Engineer: What surface does this minibinder cover on the DUF4325 domain-containing protein from Bacteroides?

Target: MEKNRLAIQLTAAHRGVGSTLFTGRPEGRKVREELKLDEMDQKDYEYNVYIPSGTTSINASFFLGLFFNSIKALGSVDTFKKKYLIDLSQVEKPLRPFIERNLKECFRKAENEMNDSTGLD

Starting binder: DSFIIRLVARLAKSENIQELRVGLTIAKHFYREAKKDGDSEATIEFYRRNIRILRRRIREKERENQ

Backbone model:
Amino acid sequence: MEKNRLAIQLTAAHRGVGSTLFTGRPEGRKVREELKLDEMDQKDYEYNVYIPSGTTSINASFFLGLFFNSIKALGSVDTFKKKYLIDLSQVEKPLRPFIERNLKECFRKAENEMNDSTGLD
Amino acid sequence: DSFIIRLVARLAKSENIQELRVGLTIAKHFYREAKKDGDSEATIEFYRRNIRILRRRIREKERENQ
């Protein structure tokens, strides 16, 4: 039986005034606190994370500020992806390939940071 | 596509160097697509012109940060 996914809506306000970009690790952490993602990590739900219309880029620093602690708490990027589906349906179709490339880089950097923390052991 | 044309024009006017860089990436991509698809000369010239603007404004912003 498929689980219904709950919505997490990112907004233009999370990008900053007049910006089309999600940037900055402190900014990502601030949005994380606003959305209460520490609590959502612990709940037995799956989520759709909607990227708002007009987004032209998601910077890896912002992504890590927002989600690295979720990835760490869940144990892997693969487990994170099962719980949090990043949904581009609100992004204008011609921009989706650019955002998808951004997201691939975001996940690669998350895996690197995960490996670095375990490699220090 | 009229959306991409409006977006490129908007990004070329940005005061944020990161938006200028994203705009350049987008403009270069759709310039190549417009040429490949045989789009109108007006469309091709729009992208060519905005690529020049984006490159210039990126260089200006880089100098401001030195």

Analyst: Its first two helices cover a largely hydrophobic, helical patch of the target around Pro94, Leu95 and Phe98, along with loops carrying Gly18, Thr20, Leu21 and Thr56. Every structure here is computed, and each binding verdict rests on those models rather than on measurement.

Engineer: The starting binder is the baseline. Its Ile4 touches target Pro94, Arg10 hydrogen-bonds to the target's Gly18 backbone, and Ile26 rests on target Phe98. With Ile4 to Val, Arg10 to Thr and Ile26 to Pro, is predicted binding stronger or weaker?

Analyst: Much weaker, with no reliable pose. Proline may disrupt the second helix, though the mutations cannot be separated.

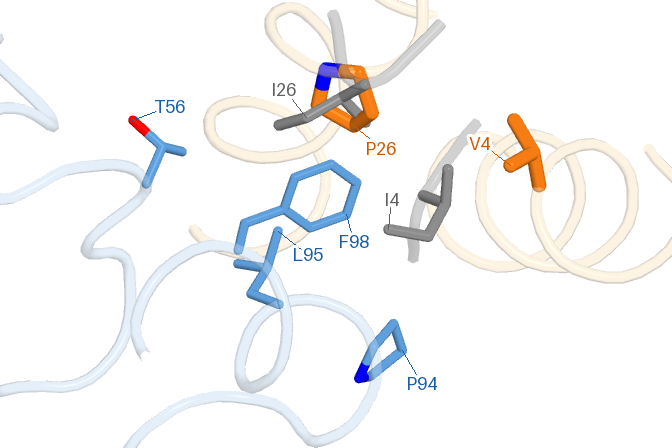
Ile26 to Pro and Ile4 to Val near target Pro94 and Phe98, with old side chains gray, new ones orange and target residues blue. Throughout, dashed lines are the polar contacts of just the one model drawn; the discussion ignores those that don't recur across predictions.

Engineer: Leu7 contacts target Thr56 and Leu95, Leu11 grazes target Thr20 and Thr56, and Glu19 hydrogen-bonds to target Thr20 beside Leu21. Are Leu7 to Ile, Leu11 to Trp and Glu19 to Ser bad news?

Analyst: Yes, predicted binding falls sharply, and the placement is uncertain. Tryptophan may be too bulky, or serine too short to reach.

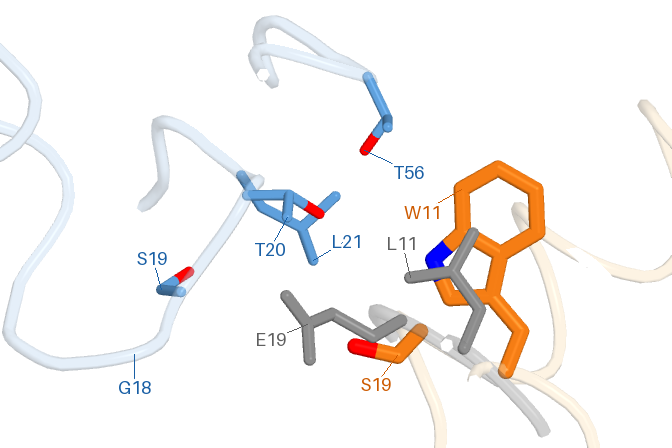
Glu19 to Ser and Leu11 to Trp near target Thr20 and Thr56.

Engineer: Phe3 lies against target Glu92 and Leu95. Would you keep or drop Phe3 to Trp with Ile4 to Leu and Glu19 to Gln?

Analyst: Drop it; modelled binding suffers badly. No dependable pose shows whether reshaped packing or lost charge matters more.

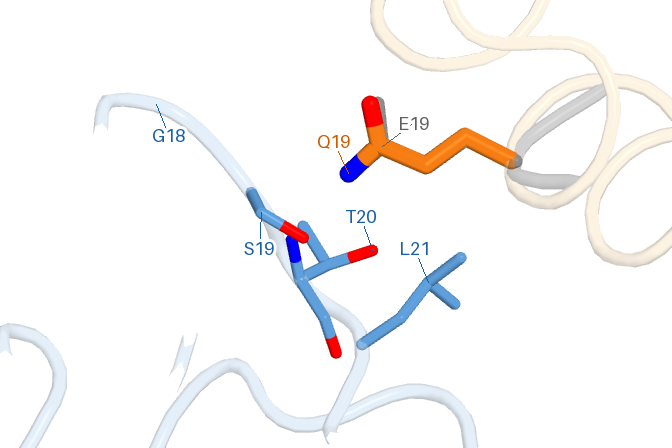
Glu19 to Gln, overlaid on the baseline pose near target Thr20 and Leu21.

Engineer: Phe30 meets target Phe98. Will Phe3 to Pro, Glu19 to Gln and Phe30 to Lys engage the target more strongly?

Analyst: No, far less strongly in the prediction, which finds no convincing pose. Losing two aromatic rings probably strips away hydrophobic contact.

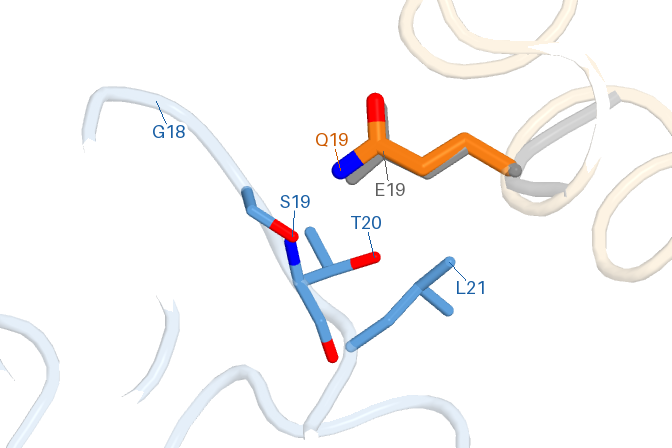
Glu19 to Gln, placed on the baseline pose beside target Thr20.

Engineer: Gln18 only brushes target Leu21. Is binding preserved, improved or reduced after Arg10 to Met, Gln18 to Met and Glu19 to Arg?

Analyst: Greatly reduced, by prediction, with no trustworthy pose. Methionine cannot donate arginine's hydrogen bond, and position 19 reverses charge; either might contribute.

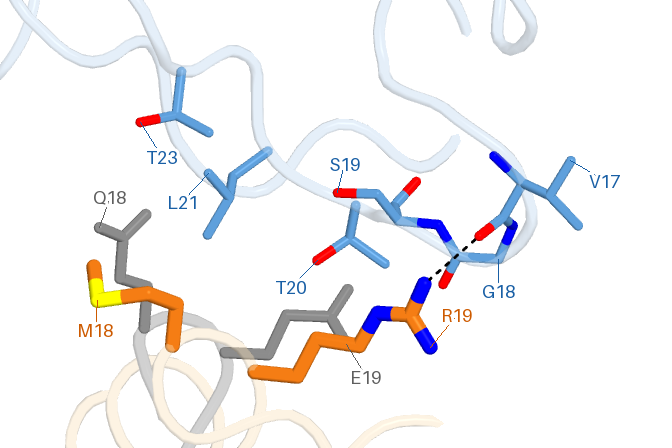
Glu19 to Arg and Gln18 to Met near target Thr20 and Leu21.

Engineer: Ile44, in the third helix, has no steady target contact. With Leu7 to Tyr, Phe30 to Tyr and Ile44 to Leu, does binding stay the same?

Analyst: No, it is predicted to decrease greatly. Both tyrosines retain the old packing, and they hydrogen-bond to the target backbone, Tyr7 at Gly54 and Tyr30 at Pro94. The contacts don't explain the loss.

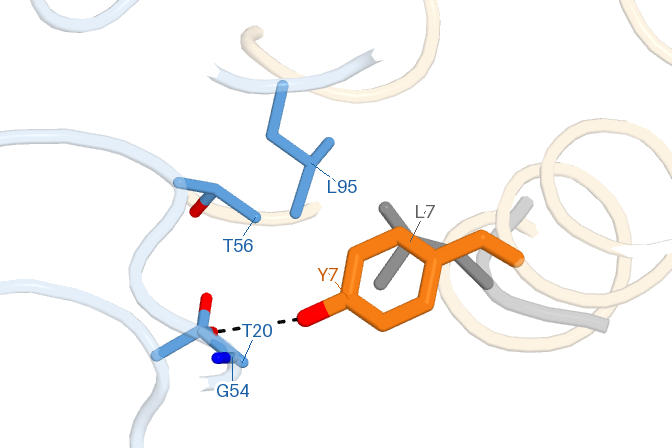
Leu7 to Tyr near target Gly54, Thr56 and Leu95.

Engineer: Do Gln18 to Glu, Glu19 to His and Ile26 to Trp, at positions facing target Leu21, Thr20 and Phe98, strengthen or weaken binding?

Analyst: They weaken predicted binding severely, leaving the pose unresolved. Tryptophan may crowd the space beside target Phe98.

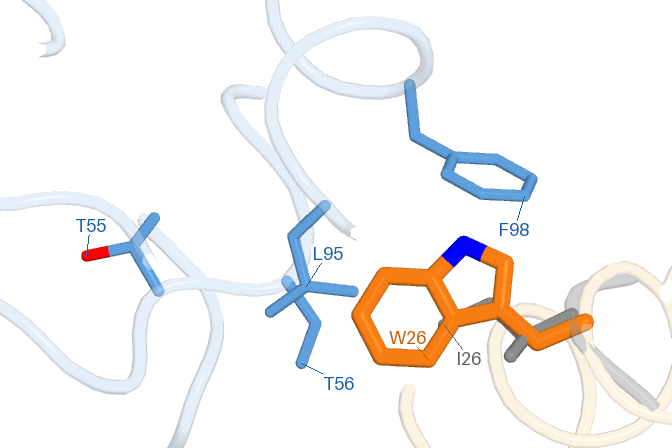
Ile26 to Trp, overlaid on the baseline pose near target Leu95 and Phe98.

Engineer: Asn16, in a loop, skims target Ser19 and Leu21, while His29 touches target Phe98. Are Asn16 to Lys and His29 to Phe bad news?

Analyst: Neither good nor bad in the prediction, so the baseline stays. Lys16 bonds to the target's Gly18 backbone, and Phe29 spans target Pro97, Phe98 and Arg101. Losses may offset this: Phe3 leaves target Leu95, and Glu19 leaves target Leu21.

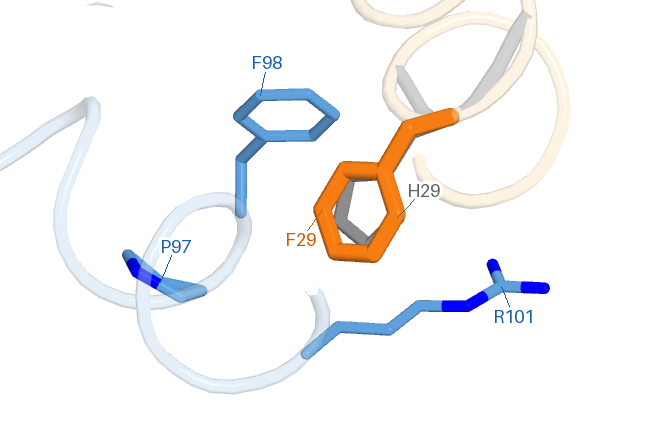
His29 to Phe near target Pro97, Phe98 and Arg101, with the old binder overlaid on the new pose.

Engineer: Val22 sits against target Thr56. Would you keep or drop Val22 to Asn with His29 to Phe?

Analyst: Keep it; predicted binding improves, making this the baseline. Asn22 hydrogen-bonds to target Thr56 and touches Leu21, while Phe29 again spreads out. Asp1 and Phe3 gain target Pro94, Ile4 gains target Leu95, and Glu19 loses its contacts. Phe29 brought no gain alongside Lys16, so an amide suiting the polar threonine plausibly helps, though Asn22 is untested alone.

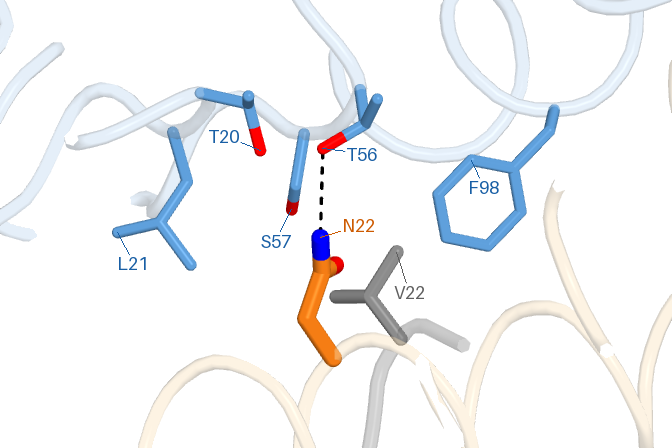
Val22 to Asn near target Leu21, Thr56 and Ser57.

Engineer: Will Asn22 to Asp and Phe29 to Leu, at those same contacts, engage the target more strongly?

Analyst: No, modelled binding is far weaker, without a credible pose. Aspartate lacks the amide's hydrogen-bond donor and leucine lacks the flat ring; either could matter.

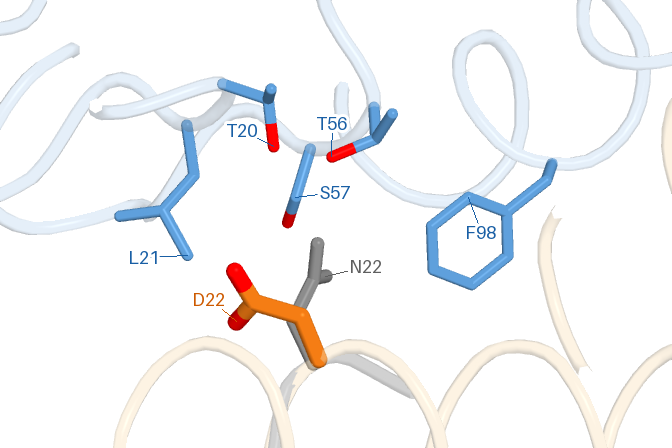
Asn22 to Asp, overlaid on the baseline pose near target Thr56 and Ser57.

Engineer: Neither Asn16 nor Asn50 now holds a steady target contact. Do Asn16 to Lys and Asn50 to Tyr preserve, improve or reduce binding?

Analyst: Predicted binding is preserved, and the baseline stands. Lys16 grazes target Val17 and Gly18, Gln18 settles against target Leu21, and Tyr50 gains no steady contact. Both mutations seem peripheral.

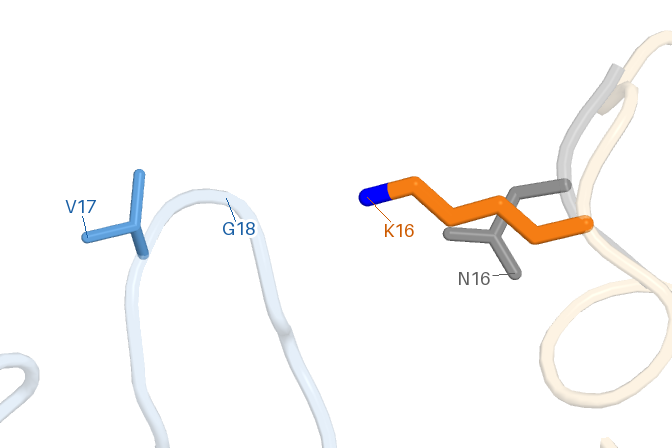
Asn16 to Lys near target Val17 and Gly18.

Engineer: Asp1 touches target Pro94. With Asp1 to Ile and Phe29 to Leu, would binding remain the same?

Analyst: No, it is expected to fall steeply, and no firm pose emerges. Both variants carrying Leu29 fare this way, suggesting the ring matters.

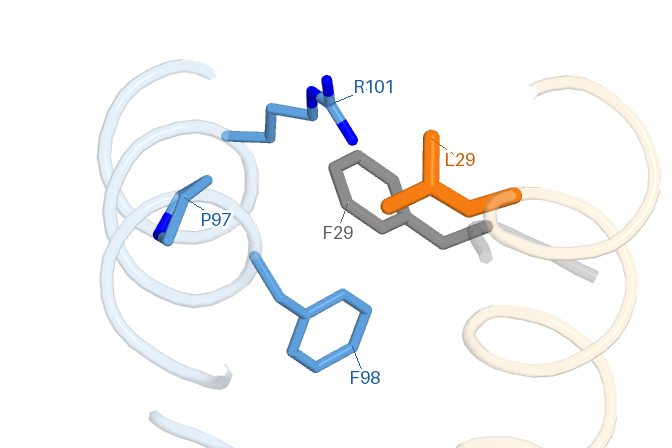
Phe29 to Leu near target Pro97, Phe98 and Arg101.

Engineer: Ile5, like Asn16, lacks steady target contact, and Thr25 touches target Phe98. Do Ile5 to Gln, Asn16 to Lys and Thr25 to Ser give a stronger or weaker binder?

Analyst: Stronger, by prediction, and all three enter the baseline. Ser25 still meets target Phe98, Lys16 skims target Val17 and Gly18, Gln5 has no steady contact, and Asp1 leaves target Pro94. The contacts don't account for the gain, and no mutation is isolated.

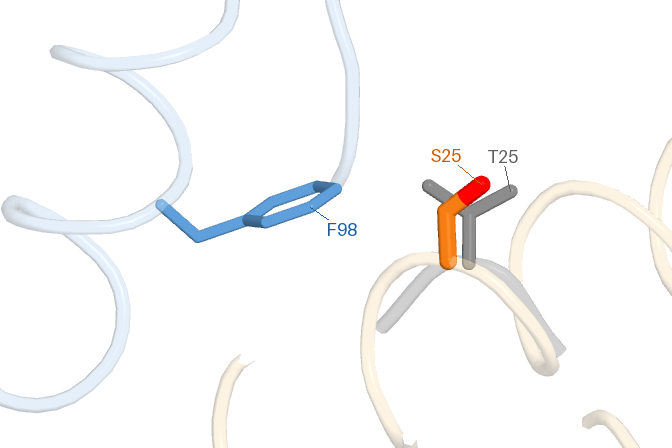
Thr25 to Ser beside target Phe98.

Engineer: Arg10 now lacks steady contact, Gln18 grazes target Leu21 and Thr23, and Ile26 still meets target Phe98. Are Arg10 to Glu, Gln18 to Met and Ile26 to Thr bad news?

Analyst: Yes, predicted binding drops heavily, with the pose in doubt. A smaller, polar threonine probably covers the target's ring poorly.

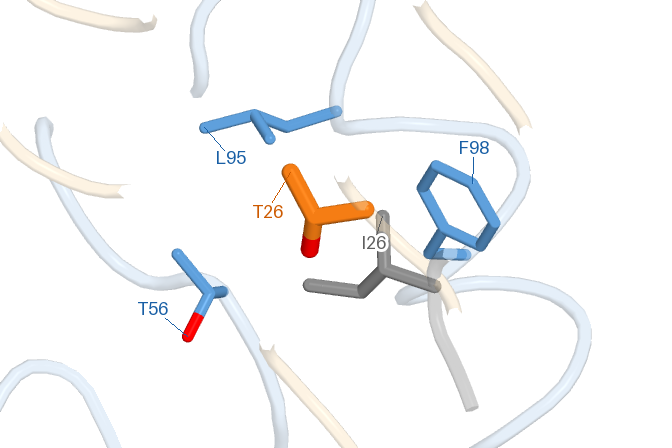
Ile26 to Thr near target Leu95 and Phe98.

Engineer: Asn22 now hydrogen-bonds to target Thr56 and Ser57. Would you keep or drop Gln18 to Asp, Asn22 to Thr and Phe29 to His?

Analyst: Drop it; computed binding suffers greatly. Asp18 contacts target Leu21, but Thr22 merely rests on target Thr56, and His29 reaches only target Phe98. The lost bonds and narrower coverage are likely causes.

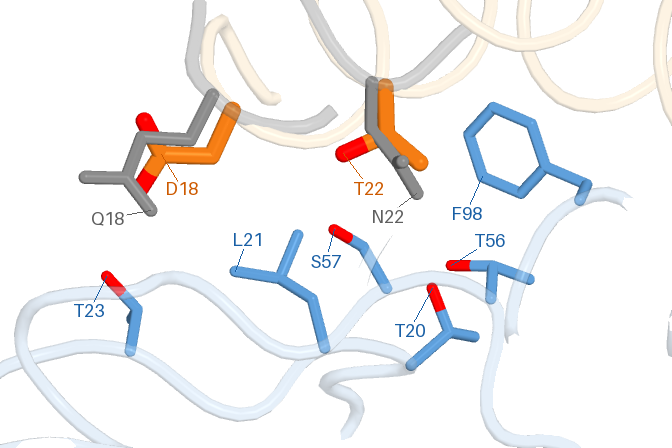
Asn22 to Thr and Gln18 to Asp near target Leu21, Thr56 and Ser57.

Engineer: Ile4 covers target Pro94 and Leu95. Will Ile4 to Thr, Gln18 to Lys and Asn22 to Gln engage the target more strongly?

Analyst: No, much less strongly in the model. Gln22 hydrogen-bonds to target Thr20, Thr56 and Ser57 but leaves Leu21. Thr4 loses target Leu95, and Lys18 only brushes target Thr23. Lost hydrophobic packing may outweigh the added bond.

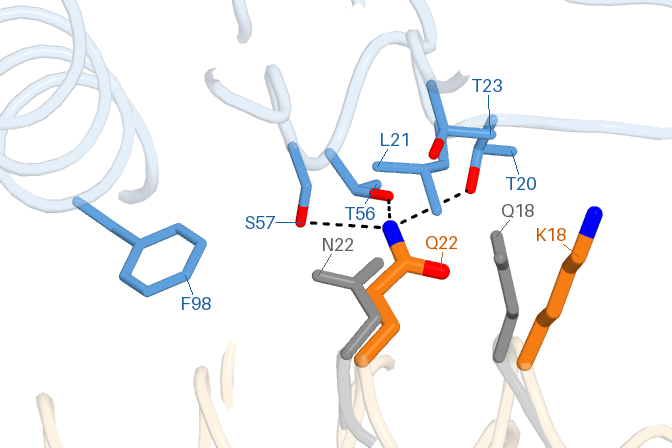
Asn22 to Gln and Gln18 to Lys near target Thr20, Leu21 and Thr56.

Engineer: Ile26 and Phe29 both press on target Phe98. Is binding preserved, improved or reduced by Ile26 to Asn and Phe29 to Glu?

Analyst: Sharply reduced in the prediction, with no settled pose. Polar and charged groups presumably suit that hydrophobic surface poorly, even with target Arg101 nearby.

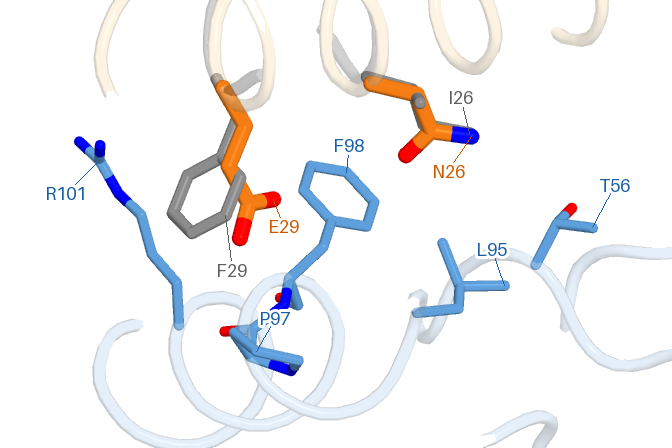
Phe29 to Glu and Ile26 to Asn, overlaid on the baseline pose near target Phe98 and Arg101.

Engineer: Leu7 still touches target Thr56 and Leu95. With Leu7 to Tyr, Lys16 to Arg and Ile26 to Leu, would binding remain the same?

Analyst: No, a large decrease is predicted. Tyr7 and Leu26 keep the old contacts, and Arg16 bonds to the target's Val17 backbone, but Phe30 loses target Leu95. Altered shapes may disturb the packing, although the contacts explain little.

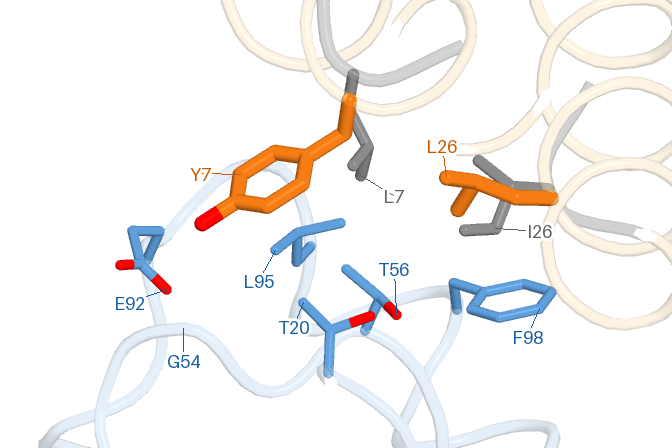
Leu7 to Tyr and Ile26 to Leu near target Thr56, Leu95 and Phe98.

Engineer: In the baseline, Phe30 touches target Leu95 and Phe98. Do Asn22 to Thr, Ser25 to Thr and Phe30 to Tyr make binding stronger or weaker?

Analyst: Far weaker, as modelled. Thr22 again forfeits the hydrogen bonds, Thr25 keeps target Phe98, and Tyr30 trades target Leu95 for a bond to the Pro94 backbone. Lys16 bonds to the target's Gly18 backbone and Asp1 regains target Pro94, apparently without compensating.

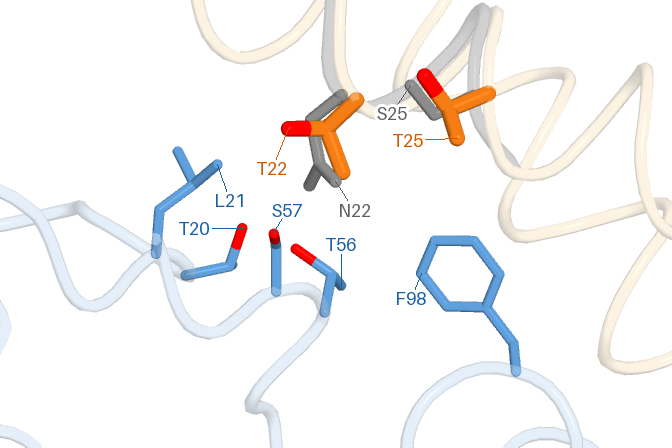
Asn22 to Thr and Ser25 to Thr near target Thr56, Ser57 and Phe98.

Engineer: Which design comes out best overall?

Analyst: The one carrying Ile5 to Gln, Asn16 to Lys, Val22 to Asn, Thr25 to Ser and His29 to Phe. It is predicted to bind better than the start, with a confidently modelled interface.

Final binder: DSFIQRLVARLAKSEKIQELRNGLSIAKFFYREAKKDGDSEATIEFYRRNIRILRRRIREKERENQ

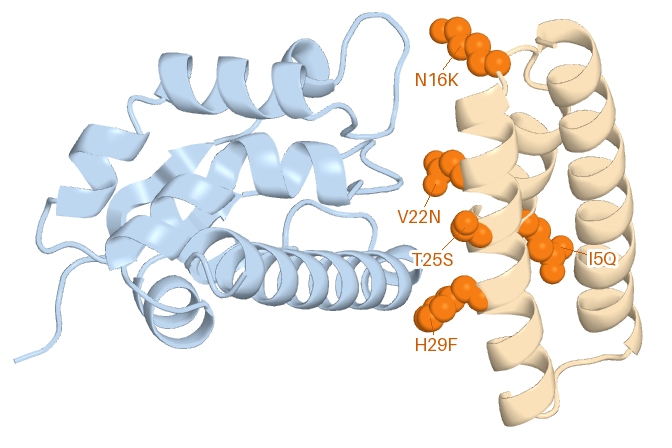
The final complex, with the target pale blue, the binder pale orange and side chains differing from the start as orange spheres.

Engineer: What does this target want from a binder?

Analyst: The predictions favor hydrophobic cover for target Phe98 from Ile26, Phe29 and Phe30, with a small Ser25 alongside and the Phe29 ring extending to target Pro97 and Arg101. On the first helix, they favor Phe3 against target Glu92, aliphatic Ile4 on target Pro94 and Leu95, and Leu7 on target Thr56 and Leu95. At binder position 22, they favor asparagine's short amide, bonding to target Thr56 and Ser57 while touching Leu21.

They disfavor variants that replace Ile26, Phe29 or Asn22, or put tyrosine at 7 or 30, even when new hydrogen bonds form. Because mutations come in groups, each of these preferences is an inference. Binder Arg32 also sits near the like charge of target Arg101, a possible repulsion that remains untested.